Antibody Fv substitutions at the surface of a bacterial BolA-family protein

The binder, an antibody Fv, covered a surface of a bacterial BolA-family transcriptional regulator made up of an acidic, glycine-rich loop, a helix face, and a second loop running into a strand. Every structure and every statement about binding below came from computation, and none from experiment.

Target sequence: MAMTIEEIEQFIITAVPDAKIEVTDMGGDGEHYSAVVTAASFKGLSRLAQHRLVYDAFGGRMGEELHALKLTTRIAE

Starting design: VH: EVQLQESGPSLVKPSQTLSLTCSVTGDSITNNRLSWIRKFPGNKLEYMGYIARSGKTFYHPSLKSRISITRDTSKNQHYLQLSSVTTEDTATYYCANRNFDYWGEGTLVTVSA VL: DIVLTQSPATLSVTPGDSVSLSCRASQSVGPFLHWYQQKSHESPRLLIKYASILESGIPSRFSGSGSGTDFTLSINSVETEDFGMYFCQQILQNPDTFGGGTKLEIK

Modelled complex:
Amino acid sequence: MAMTIEEIEQFIITAVPDAKIEVTDMGGDGEHYSAVVTAASFKGLSRLAQHRLVYDAFGGRMGEELHALKLTTRIAE
Amino acid sequence: EVQLQESGPSLVKPSQTLSLTCSVTGDSITNNRLSWIRKFPGNKLEYMGYIARSGKTFYHPSLKSRISITRDTSKNQHYLQLSSVTTEDTATYYCANRNFDYWGEGTLVTVSA
Amino acid sequence: DIVLTQSPATLSVTPGDSVSLSCRASQSVGPFLHWYQQKSHESPRLLIKYASILESGIPSRFSGSGSGTDFTLSINSVETEDFGMYFCQQILQNPDTFGGGTKLEIK
């Protein structure tokens, strides 16, 4: 079962509880999503570490329920 | 187990429309996005486009004016139409499922006068 | 389009050697990169999905690493059945794109 926007948001917020999250279904196909994740807890992390924190939230669901997620991370103040 | 099989003509003349069928067994095509990919002589792979589970299509921009991907859910089949073909469209054509873990065997289509 | 550049174009090795194949993306694709093997007259065979996850049924001598723009497929102790073409594919952004391939051939 492919993830919905709401499910994607729920997985991210569980892993990054202070995040503000904006998810878009790129092209409306239910396969390619874009997320902008803004969180204070990203402070001091490299961009690679920030992205790993978010992608790890999905665990083994990558490829099963989530096909593609383009990620932009921002540090909240 | 999901199985995919391409079928259609192996020879098409320039300016004609290439029409191929992807037959799917082991799953409903409404449960999966199915994609069309082609391999040119010289081992170059090109992603042509897909039809999503919703029926929405995406086409590679370079093919957008010439390509149509459709399906018939009652026959569990996908279709590729590529109009106005030239010899540069000679390739092996594949269909593949959403996760790319199942591919058809491929069908060689030669465009020649 | 996201361009994937594979290097080397050809890699000649003796069975038993360990090798690494490179795929570089023109912009970040995160972990959204697959690796395929394709032998003559066969369909592509998925080896590694999402940069590092070994596909079921693929021998453990294959592994993938990398994220973002720089990706590596590694084959520990190449076997004679491993010779053929190897392709990377990004699936993050439409249109999906493939690398130009690396030919793994016997020295």
């Amino acid at each position: 079962m492919a993830m919905t926007i709401e499910e994607i948001e729920q997985f991210i917020i569980t892993a990054v509880p202070d995040a503000k999250i904006e998810v878009t279904d790129m092209g409306g196909d239910g396969e390619h999503y874009s997320a902008v994740v803004t969180a204070a807890s990203f402070k001091g992390l490299s961009r690679l570490a920030q992205h790993r924190l978010v992608y790890d939230a999905f665990g083994g669901r990558m490829g099963e329920e989530l096909h593609a997620l383009k990620l932009t991370t921002r540090i909240a103040e | 187990e999901v199985q995919l099989q391409e079928s259609g003509p192996s020879l098409v003349k320039p300016s004609q429309t290439l029409s191929l069928t992807c037959s799917v067994t082991g799953d409903s095509i409404t449960n999966n996005r199915l994609s069309w990919i082609r391999k040119f002589p010289g081992n170059k792979l090109e992603y042509m486009g897909y039809i999503a589970r919703s029926g929405k299509t995406f086409y590679h921009p370079s093919l957008k004016s010439r390509i149509s991907i459709t399906r018939d859910t009652s026959k569990n089949q996908h279709y590729l139409q590529l109009s106005s073909v030239t010899t540069e469209d000679t390739a092996t054509y594949y269909c593949a499922n959403r996760n790319f873990d199942y591919w058809g065997e491929g069908t060689l289509v030669t465009v020649s006068a | 389009d996201i361009v994937l550049t594979q290097s080397p174009a050809t890699l000649s090795v003796t069975p038993g050697d360990s090798v690494s194949l490179s795929c570089r993306a023109s912009q970040s694709v995160g972990p959204f990169l697959h690796w395929y093997q394709q032998k003559s007259h066969e369909s592509p065979r998925l080896l590694i999905k999402y940069a590092s996850i070994l596909e079921s049924g693929i021998p453990s001598r294959f592994s993938g690493s990398g994220s973002g723009t720089d990706f590596t497929l590694s084959i520990n102790s190449v076997e004679t059945e491993d010779f053929g073409m190897y392709f990377c594919q990004q699936i993050l952004q439409n249109p999906d794109t493939f690398g130009g391939g690396t030919k793994l051939e016997i020295k």

Residues were numbered sequentially along each chain, without an antibody numbering scheme. In the starting model, the heavy chain met mainly the target's acidic loop around Asp29 and Glu31, while the light chain lay across target Tyr55 and the stretch from Met62 to Lys70. Each variant was built on the best design so far and compared with it.

1. Heavy-chain Arg98 in CDR-H3 was changed to Gln. The arginine had formed a salt bridge with target Glu31 and a hydrogen bond to the backbone of target Glu64. Predicted affinity fell sharply, and the substitution was discarded. The variant could not be placed reliably on the target, probably because the shorter, neutral glutamine could not link these two acidic loops.

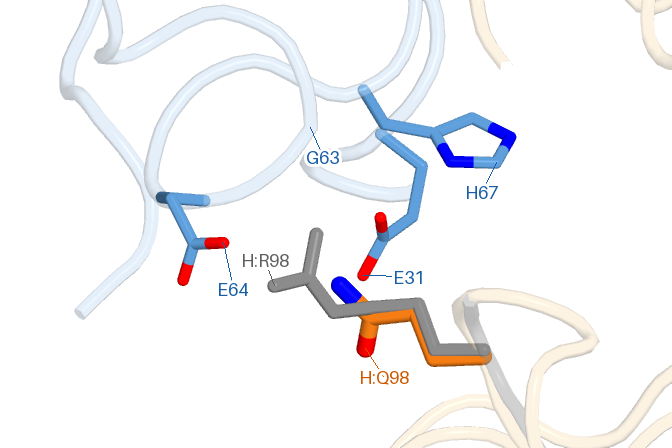
Heavy-chain Arg98 to Gln, overlaid on the earlier pose near target Glu31, Glu64 and His67, with the old side chain gray, the new one orange and target residues blue. Only one of the repeated predictions is pictured each time, with dashes for its possible hydrogen bonds; the description keeps to bonds found in a majority of the models.

2. Light-chain Leu92 in CDR-L3, which rested against target Leu69 and Lys70, was changed to Pro. The variant ranked far worse and was dropped. Its binding geometry was uncertain, but proline restricts the backbone and may have distorted the loop facing the target strand.

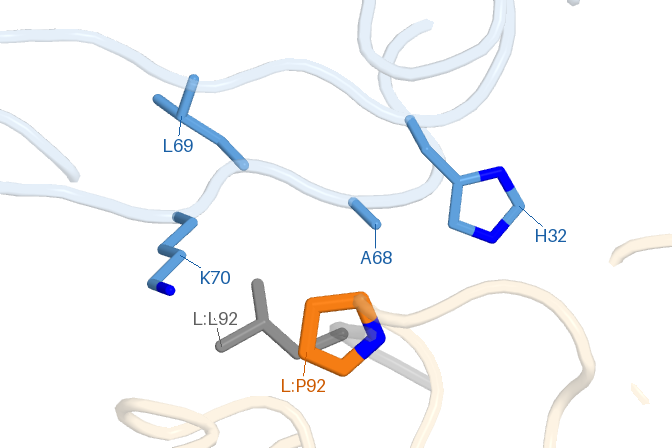
Light-chain Leu92 to Pro, with target Ala68, Leu69 and Lys70.

3. This variant combined heavy-chain Arg53 to Ser (CDR-H2) with light-chain Leu92 to Met and Asp96 to Arg (CDR-L3). Arg53 had paired with target Glu31, Leu92 had touched target Leu69 and Lys70, and Asp96 had no consistent contact. Computed binding went down steeply, so the starting design stood. No dependable model of the complex emerged. The removal of a charge pair or the added bulk at light-chain position 96 could have been responsible, but the effects could not be separated.

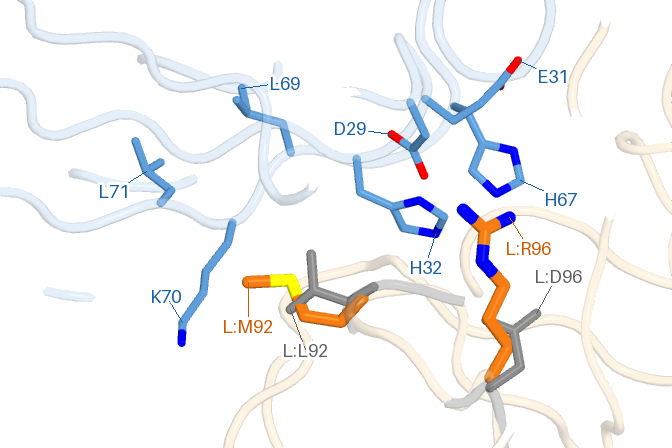
Light-chain Leu92 to Met and Asp96 to Arg, overlaid on the earlier pose near target His32, His67, Leu69 and Lys70.

4. Light-chain Tyr50 in CDR-L2 was changed to Trp. The tyrosine had lain against target Met62 and Gly63 and hydrogen-bonded to the backbone of target His67. The variant was predicted to bind more weakly and was not kept. Tryptophan retained the packing and reached target Leu66, but lost the hydrogen bond. The larger ring may have fitted poorly against this loop.

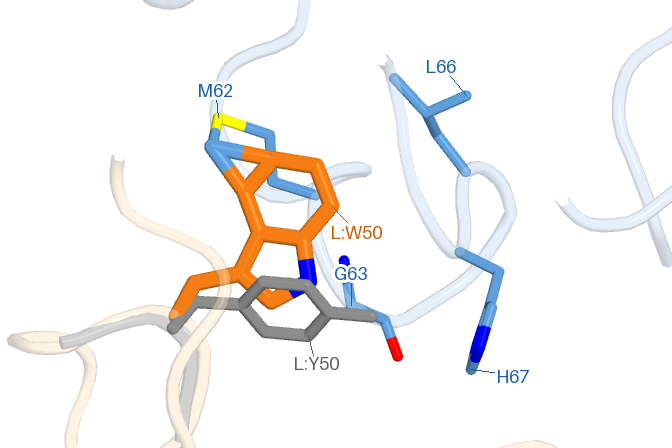
Light-chain Tyr50 to Trp, with target Met62, Gly63, Leu66 and His67.

5. Heavy-chain Ala52 to Val (CDR-H2) was combined with light-chain Gly30 to Phe (CDR-L1), Leu92 to Ile and Gln93 to Glu (CDR-L3). Ala52, Gly30 and Gln93 had only grazed target Asp29, Tyr55 and Lys70, respectively, while Leu92 had packed against target Leu69 and Lys70. Predicted affinity rose, and all four substitutions were carried forward.

Heavy-chain Val52 now pressed against target Asp29 and Glu31. In the light chain, Phe30 brushed target Arg52 and Tyr55, Ile92 kept only the Lys70 contact, Glu93 formed a salt bridge with that lysine, and Ser67 reached target Leu48. The new charge pair and the fuller packing were both plausible contributors, although neither was tested alone here.

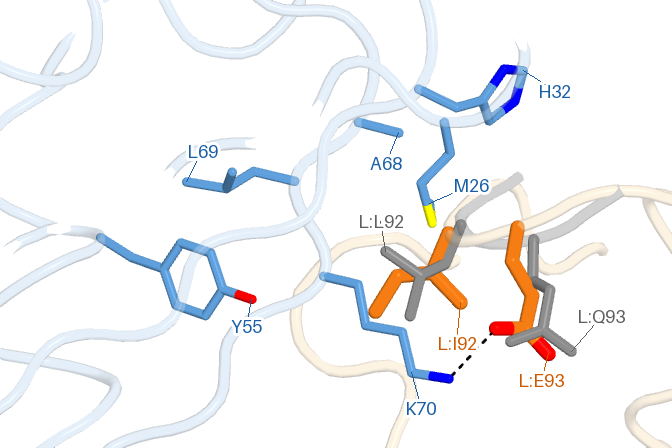
Light-chain Leu92 to Ile and Gln93 to Glu, with target His32, Leu69 and Lys70.

6. Light-chain Asp96, now in marginal contact with target His32, was changed to Tyr. The variant ranked much worse and was set aside. It gave no trustworthy pose, like the earlier variant with arginine here, which suggested that the position had little room for a large side chain.

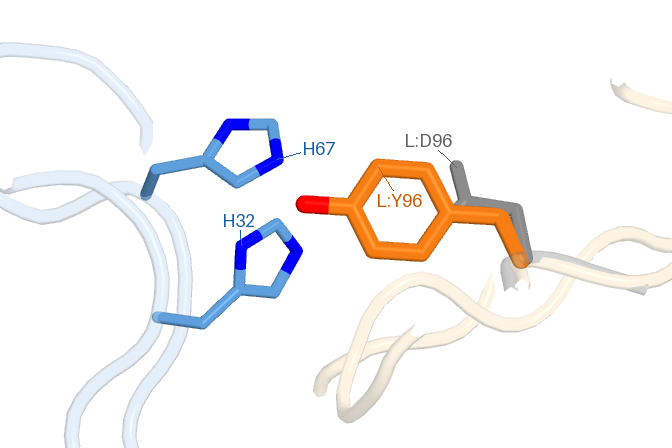
Light-chain Asp96 to Tyr, overlaid on the earlier pose near target His32 and His67.

7. Heavy-chain Asn32 in CDR-H1, which had no persistent contact with the target, was changed to Asp. Computed binding went up, and this became the best design so far. The aspartate made no steady contact either, and heavy-chain Arg98 lost its packing against target Glu31. The contacts did not explain the gain.

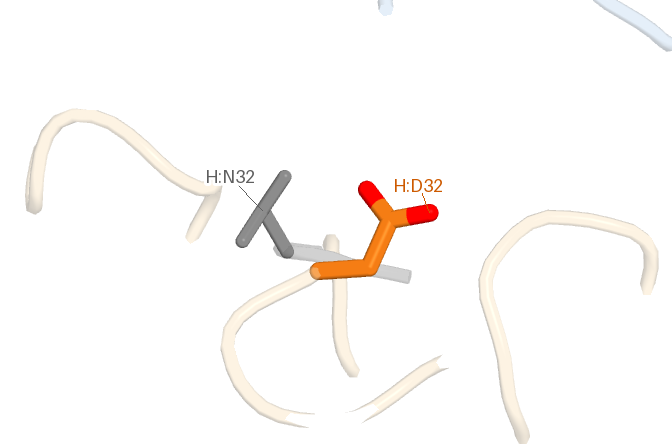
Heavy-chain Asn32 to Asp, with no target residue near enough to be drawn.

8. Light-chain Pro31 in CDR-L1, which sat against target Tyr55, was changed to Met. The variant was predicted to bind more tightly and was retained. Methionine kept the Tyr55 contact, while neighboring light-chain Phe30 settled against target His51, Tyr55 and Lys70. The benefit may therefore have been partly indirect, through a small adjustment of the loop.

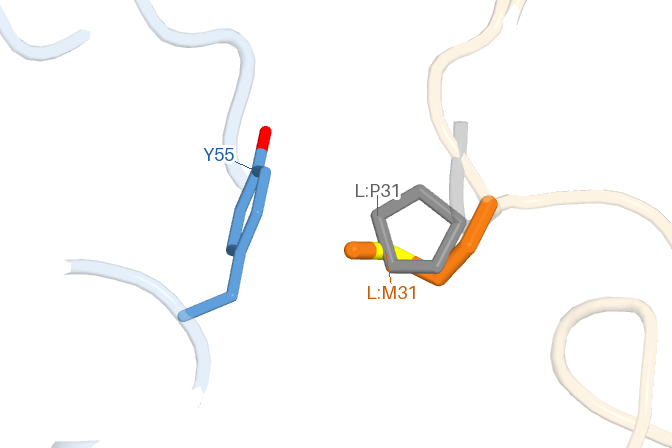
Light-chain Pro31 to Met, with target Tyr55.

9. Light-chain Glu93, the salt-bridge partner of target Lys70, was changed to Tyr. A large fall in predicted affinity followed, and the glutamate stayed. Tyrosine packed against the lysine but could not complement its charge, which was the likeliest cause. Light-chain Met31 and Ile92 gained contacts with target Met62 and Ala68, respectively, while CDR-H2 lost some packing against the acidic loop.

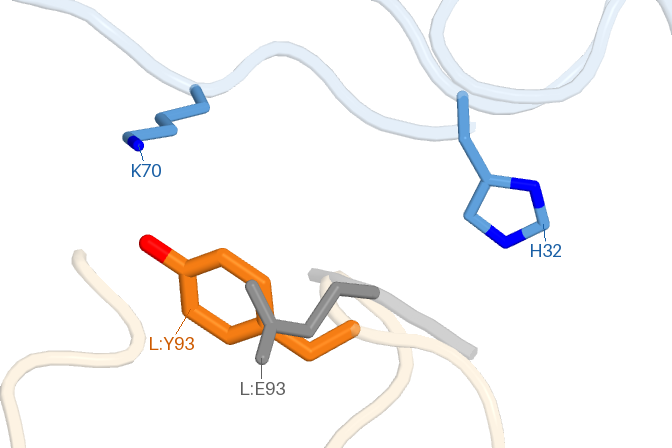
Light-chain Glu93 to Tyr, with target His32 and Lys70.

10. Light-chain Tyr50 to Ala and Ser52 to Glu (CDR-L2) were combined with light-chain Asp96 to Ser. Tyr50 had packed against target Met62 and Gly63 and hydrogen-bonded to the backbone of Gly63 and His67. Ser52 had no stable contact, and Asp96 had skimmed target His32. The variant ranked better, and all three substitutions were adopted.

In the light chain, Ala50 touched only target Met62, Ser96 made no lasting contact, and Glu52 formed a salt bridge with target Arg52 despite lying near the like-charged target Asp56. Heavy-chain Arg98, Asn99 and Phe100 gained packing against target Ala2, Glu64 and His67, respectively, while heavy-chain Arg33 and Tyr50 lost some against the acidic loop. The new salt bridge may have helped, and the smaller side chains may have let CDR-H3 approach more closely.

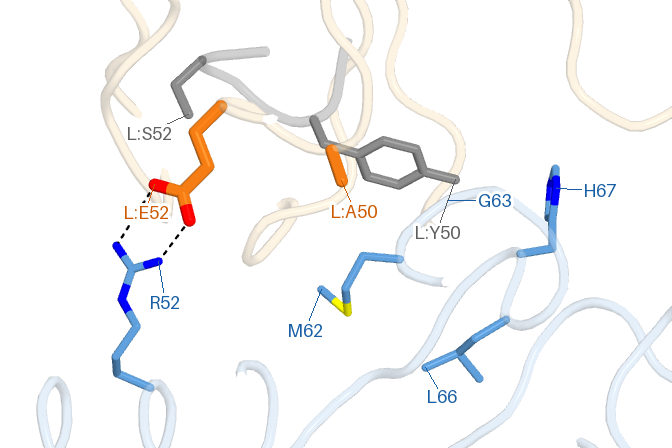
Light-chain Tyr50 to Ala and Ser52 to Glu, with target Arg52, Met62, Gly63 and His67.

11. Heavy-chain Phe58 to Tyr (CDR-H2) accompanied the light-chain reversions Phe30 to Gly and Glu93 to Gln. Phe58 had no regular contact, Phe30 had covered target His51, Tyr55, Lys70 and Leu71, and Glu93 had paired with Lys70. Computed binding dropped markedly, and none was kept. Heavy-chain Tyr58 stayed clear of the target, light-chain Gly30 scarcely reached Tyr55, and light-chain Gln93 offered Lys70 only a hydrogen bond. Losing both the aromatic packing and the charge pair probably accounted for the decline.

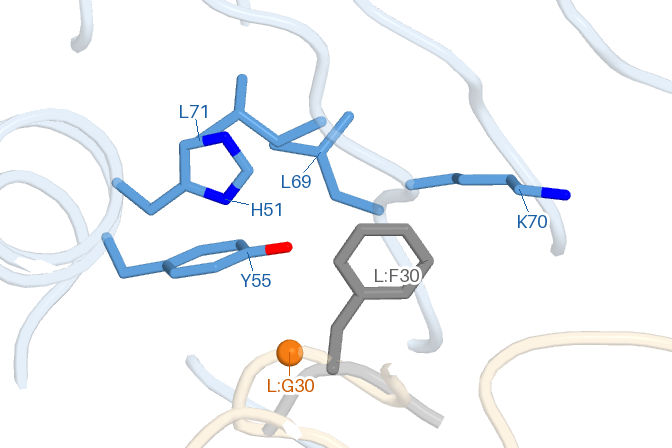
Light-chain Phe30 to Gly, with target His51, Tyr55, Lys70 and Leu71.

12. Four residues were reverted: heavy-chain Val52 to Ala, and light-chain Met31 to Pro, Glu52 to Ser and Ile92 to Leu. The valine had contacted target Asp29 and Glu31, the methionine Tyr55 and Met62, the glutamate Arg52, and the isoleucine Lys70. The variant was predicted to bind far more weakly and was rejected. Proline kept the methionine's partners and leucine regained target Leu69, but alanine only grazed target Asp29 and the salt bridge to target Arg52 disappeared. Light-chain Phe30 also lost target His51, Lys70 and Leu71. Any of these losses could have contributed.

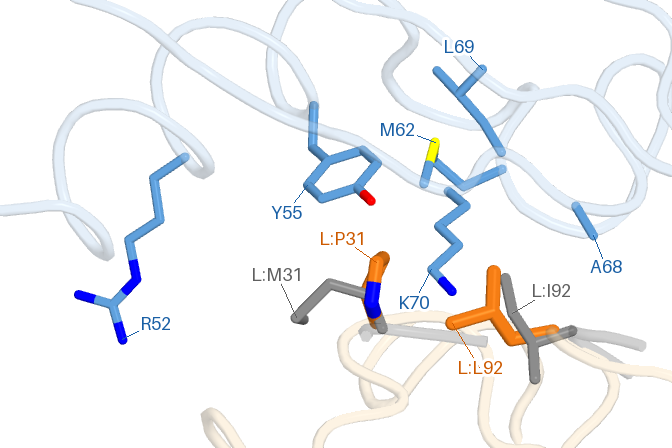
Light-chain Ile92 to Leu and Met31 to Pro, with target Tyr55, Met62, Leu69 and Lys70.

13. Light-chain Met31, lying against target Tyr55 and Met62, was changed to Phe. Predicted affinity was essentially unchanged, and methionine was retained. The ring kept Tyr55 and exchanged Met62 for target Leu48 and Arg52, apparently an even trade.

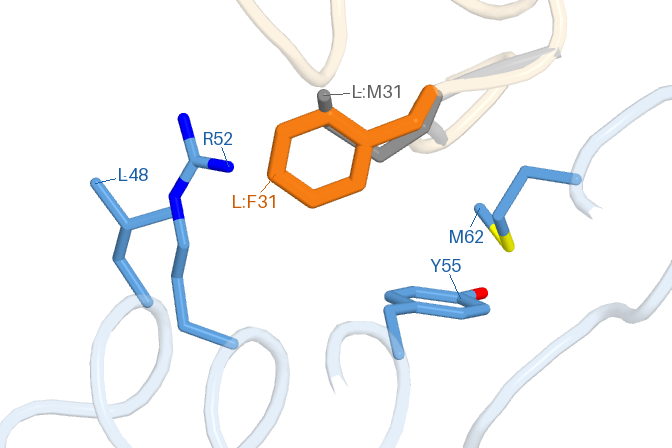
Light-chain Met31 to Phe, with target Leu48, Arg52, Tyr55 and Met62.

14. Light-chain Glu93, still paired with target Lys70, was changed to Arg. The variant ranked far worse and was abandoned. Arginine placed a positive charge beside the lysine, and heavy-chain Val52 lost contact with target Glu31. Attraction had probably turned into repulsion, consistent with the tyrosine and glutamine results at this position.

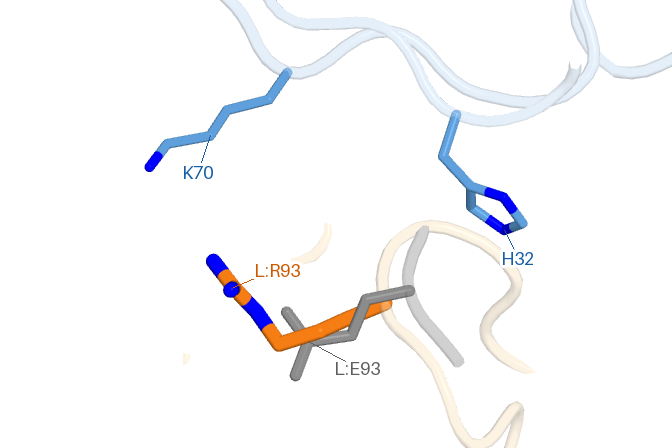
Light-chain Glu93 to Arg, with target His32 and Lys70.

15. Heavy-chain Arg53 to Leu was combined with light-chain Phe32 to Tyr (CDR-L1), Lys49 to Ile (framework) and Ala50 to Val. Arg53 had touched target Met1, Lys49 had formed a salt bridge with target Glu64, and Ala50 had met target Met62. Phe32 had nestled among target Tyr55, Met62, Gly63, His67, Ala68 and Leu69. Computed binding went down heavily, and the set was discarded. No convincing pose was obtained. A hydroxyl added at the snug Phe32 site, or the removal of positive charge facing an acidic surface, could have been the cause.

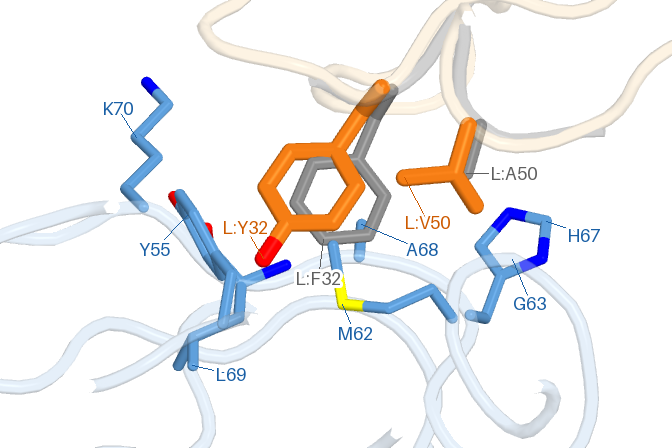
Light-chain Phe32 to Tyr and Ala50 to Val, overlaid on the earlier pose near target Tyr55, Met62, His67 and Leu69.

16. Light-chain Met31 to Pro, Ile92 to Tyr and Asn94 to Tyr (CDR-L3) were made together. Met31 had packed against target Tyr55 and Met62, Ile92 had touched target Lys70, and Asn94 had brushed target His32. Predicted affinity fell substantially, and the variant was not adopted. The new residues kept the same partners, so their own contacts did not explain the fall. Elsewhere, heavy-chain Val52 and Lys56 lost packing against the acidic loop while heavy-chain Arg33, Phe58 and Asn99 gained contacts, which suggested a shift in how the Fv sat.

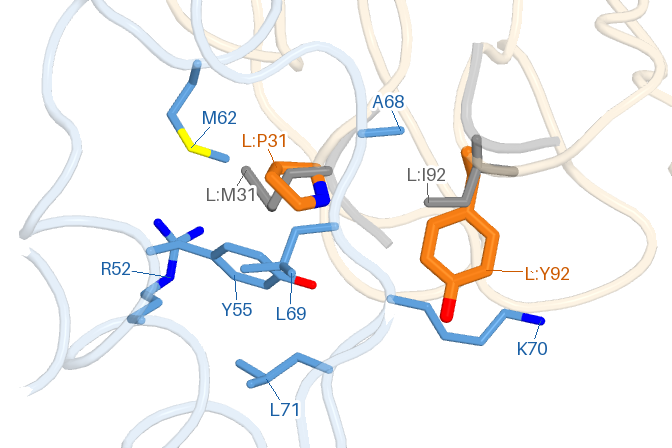
Light-chain Ile92 to Tyr and Met31 to Pro, with target Tyr55, Met62 and Lys70.

The best design overall was variant 10, which ranked far better than the start and had a confidently modelled interface. It carried heavy-chain Asp32 and Val52 and light-chain Phe30, Met31, Ala50, Glu52, Ile92, Glu93 and Ser96.

Final design: VH: EVQLQESGPSLVKPSQTLSLTCSVTGDSITNDRLSWIRKFPGNKLEYMGYIVRSGKTFYHPSLKSRISITRDTSKNQHYLQLSSVTTEDTATYYCANRNFDYWGEGTLVTVSA VL: DIVLTQSPATLSVTPGDSVSLSCRASQSVFMFLHWYQQKSHESPRLLIKAAEILESGIPSRFSGSGSGTDFTLSINSVETEDFGMYFCQQIIENPSTFGGGTKLEIK

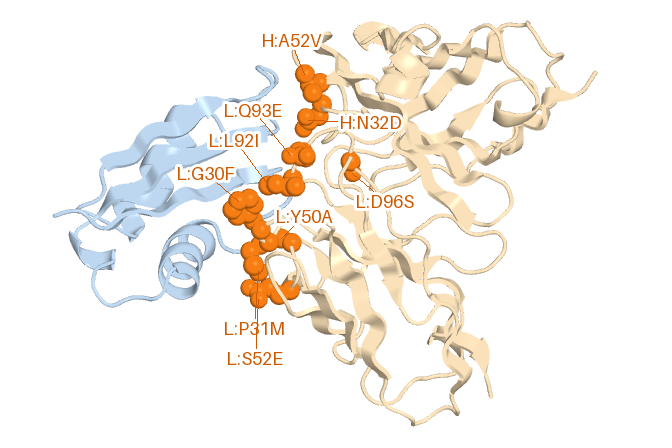
The whole final complex, with the target pale blue, the binder pale orange and side chains that differ from the start as orange spheres.

The predictions favored a binder that matched this target's charges around a well-packed center. The clearest preferences, each supported by single substitutions, were arginine at heavy-chain position 98, facing target Glu31, and glutamate at light-chain position 93, facing target Lys70. The final model also paired heavy-chain Arg33 with target Glu31, light-chain Lys49 with target Glu64, and light-chain Glu52 with target Arg52, although these were not tested individually.

The patch around target Tyr55 and Met62 suited hydrophobic side chains in CDR-L1, with phenylalanine at positions 30 and 32 and methionine or phenylalanine at 31. Within combined changes, the predictions also favored valine at heavy-chain position 52, isoleucine at light-chain position 92, and small residues at light-chain positions 50 and 96. They argued against tryptophan at light-chain position 50, proline at 92 and bulky residues at 96, and against giving up the charge pairs with target Glu31 and Lys70.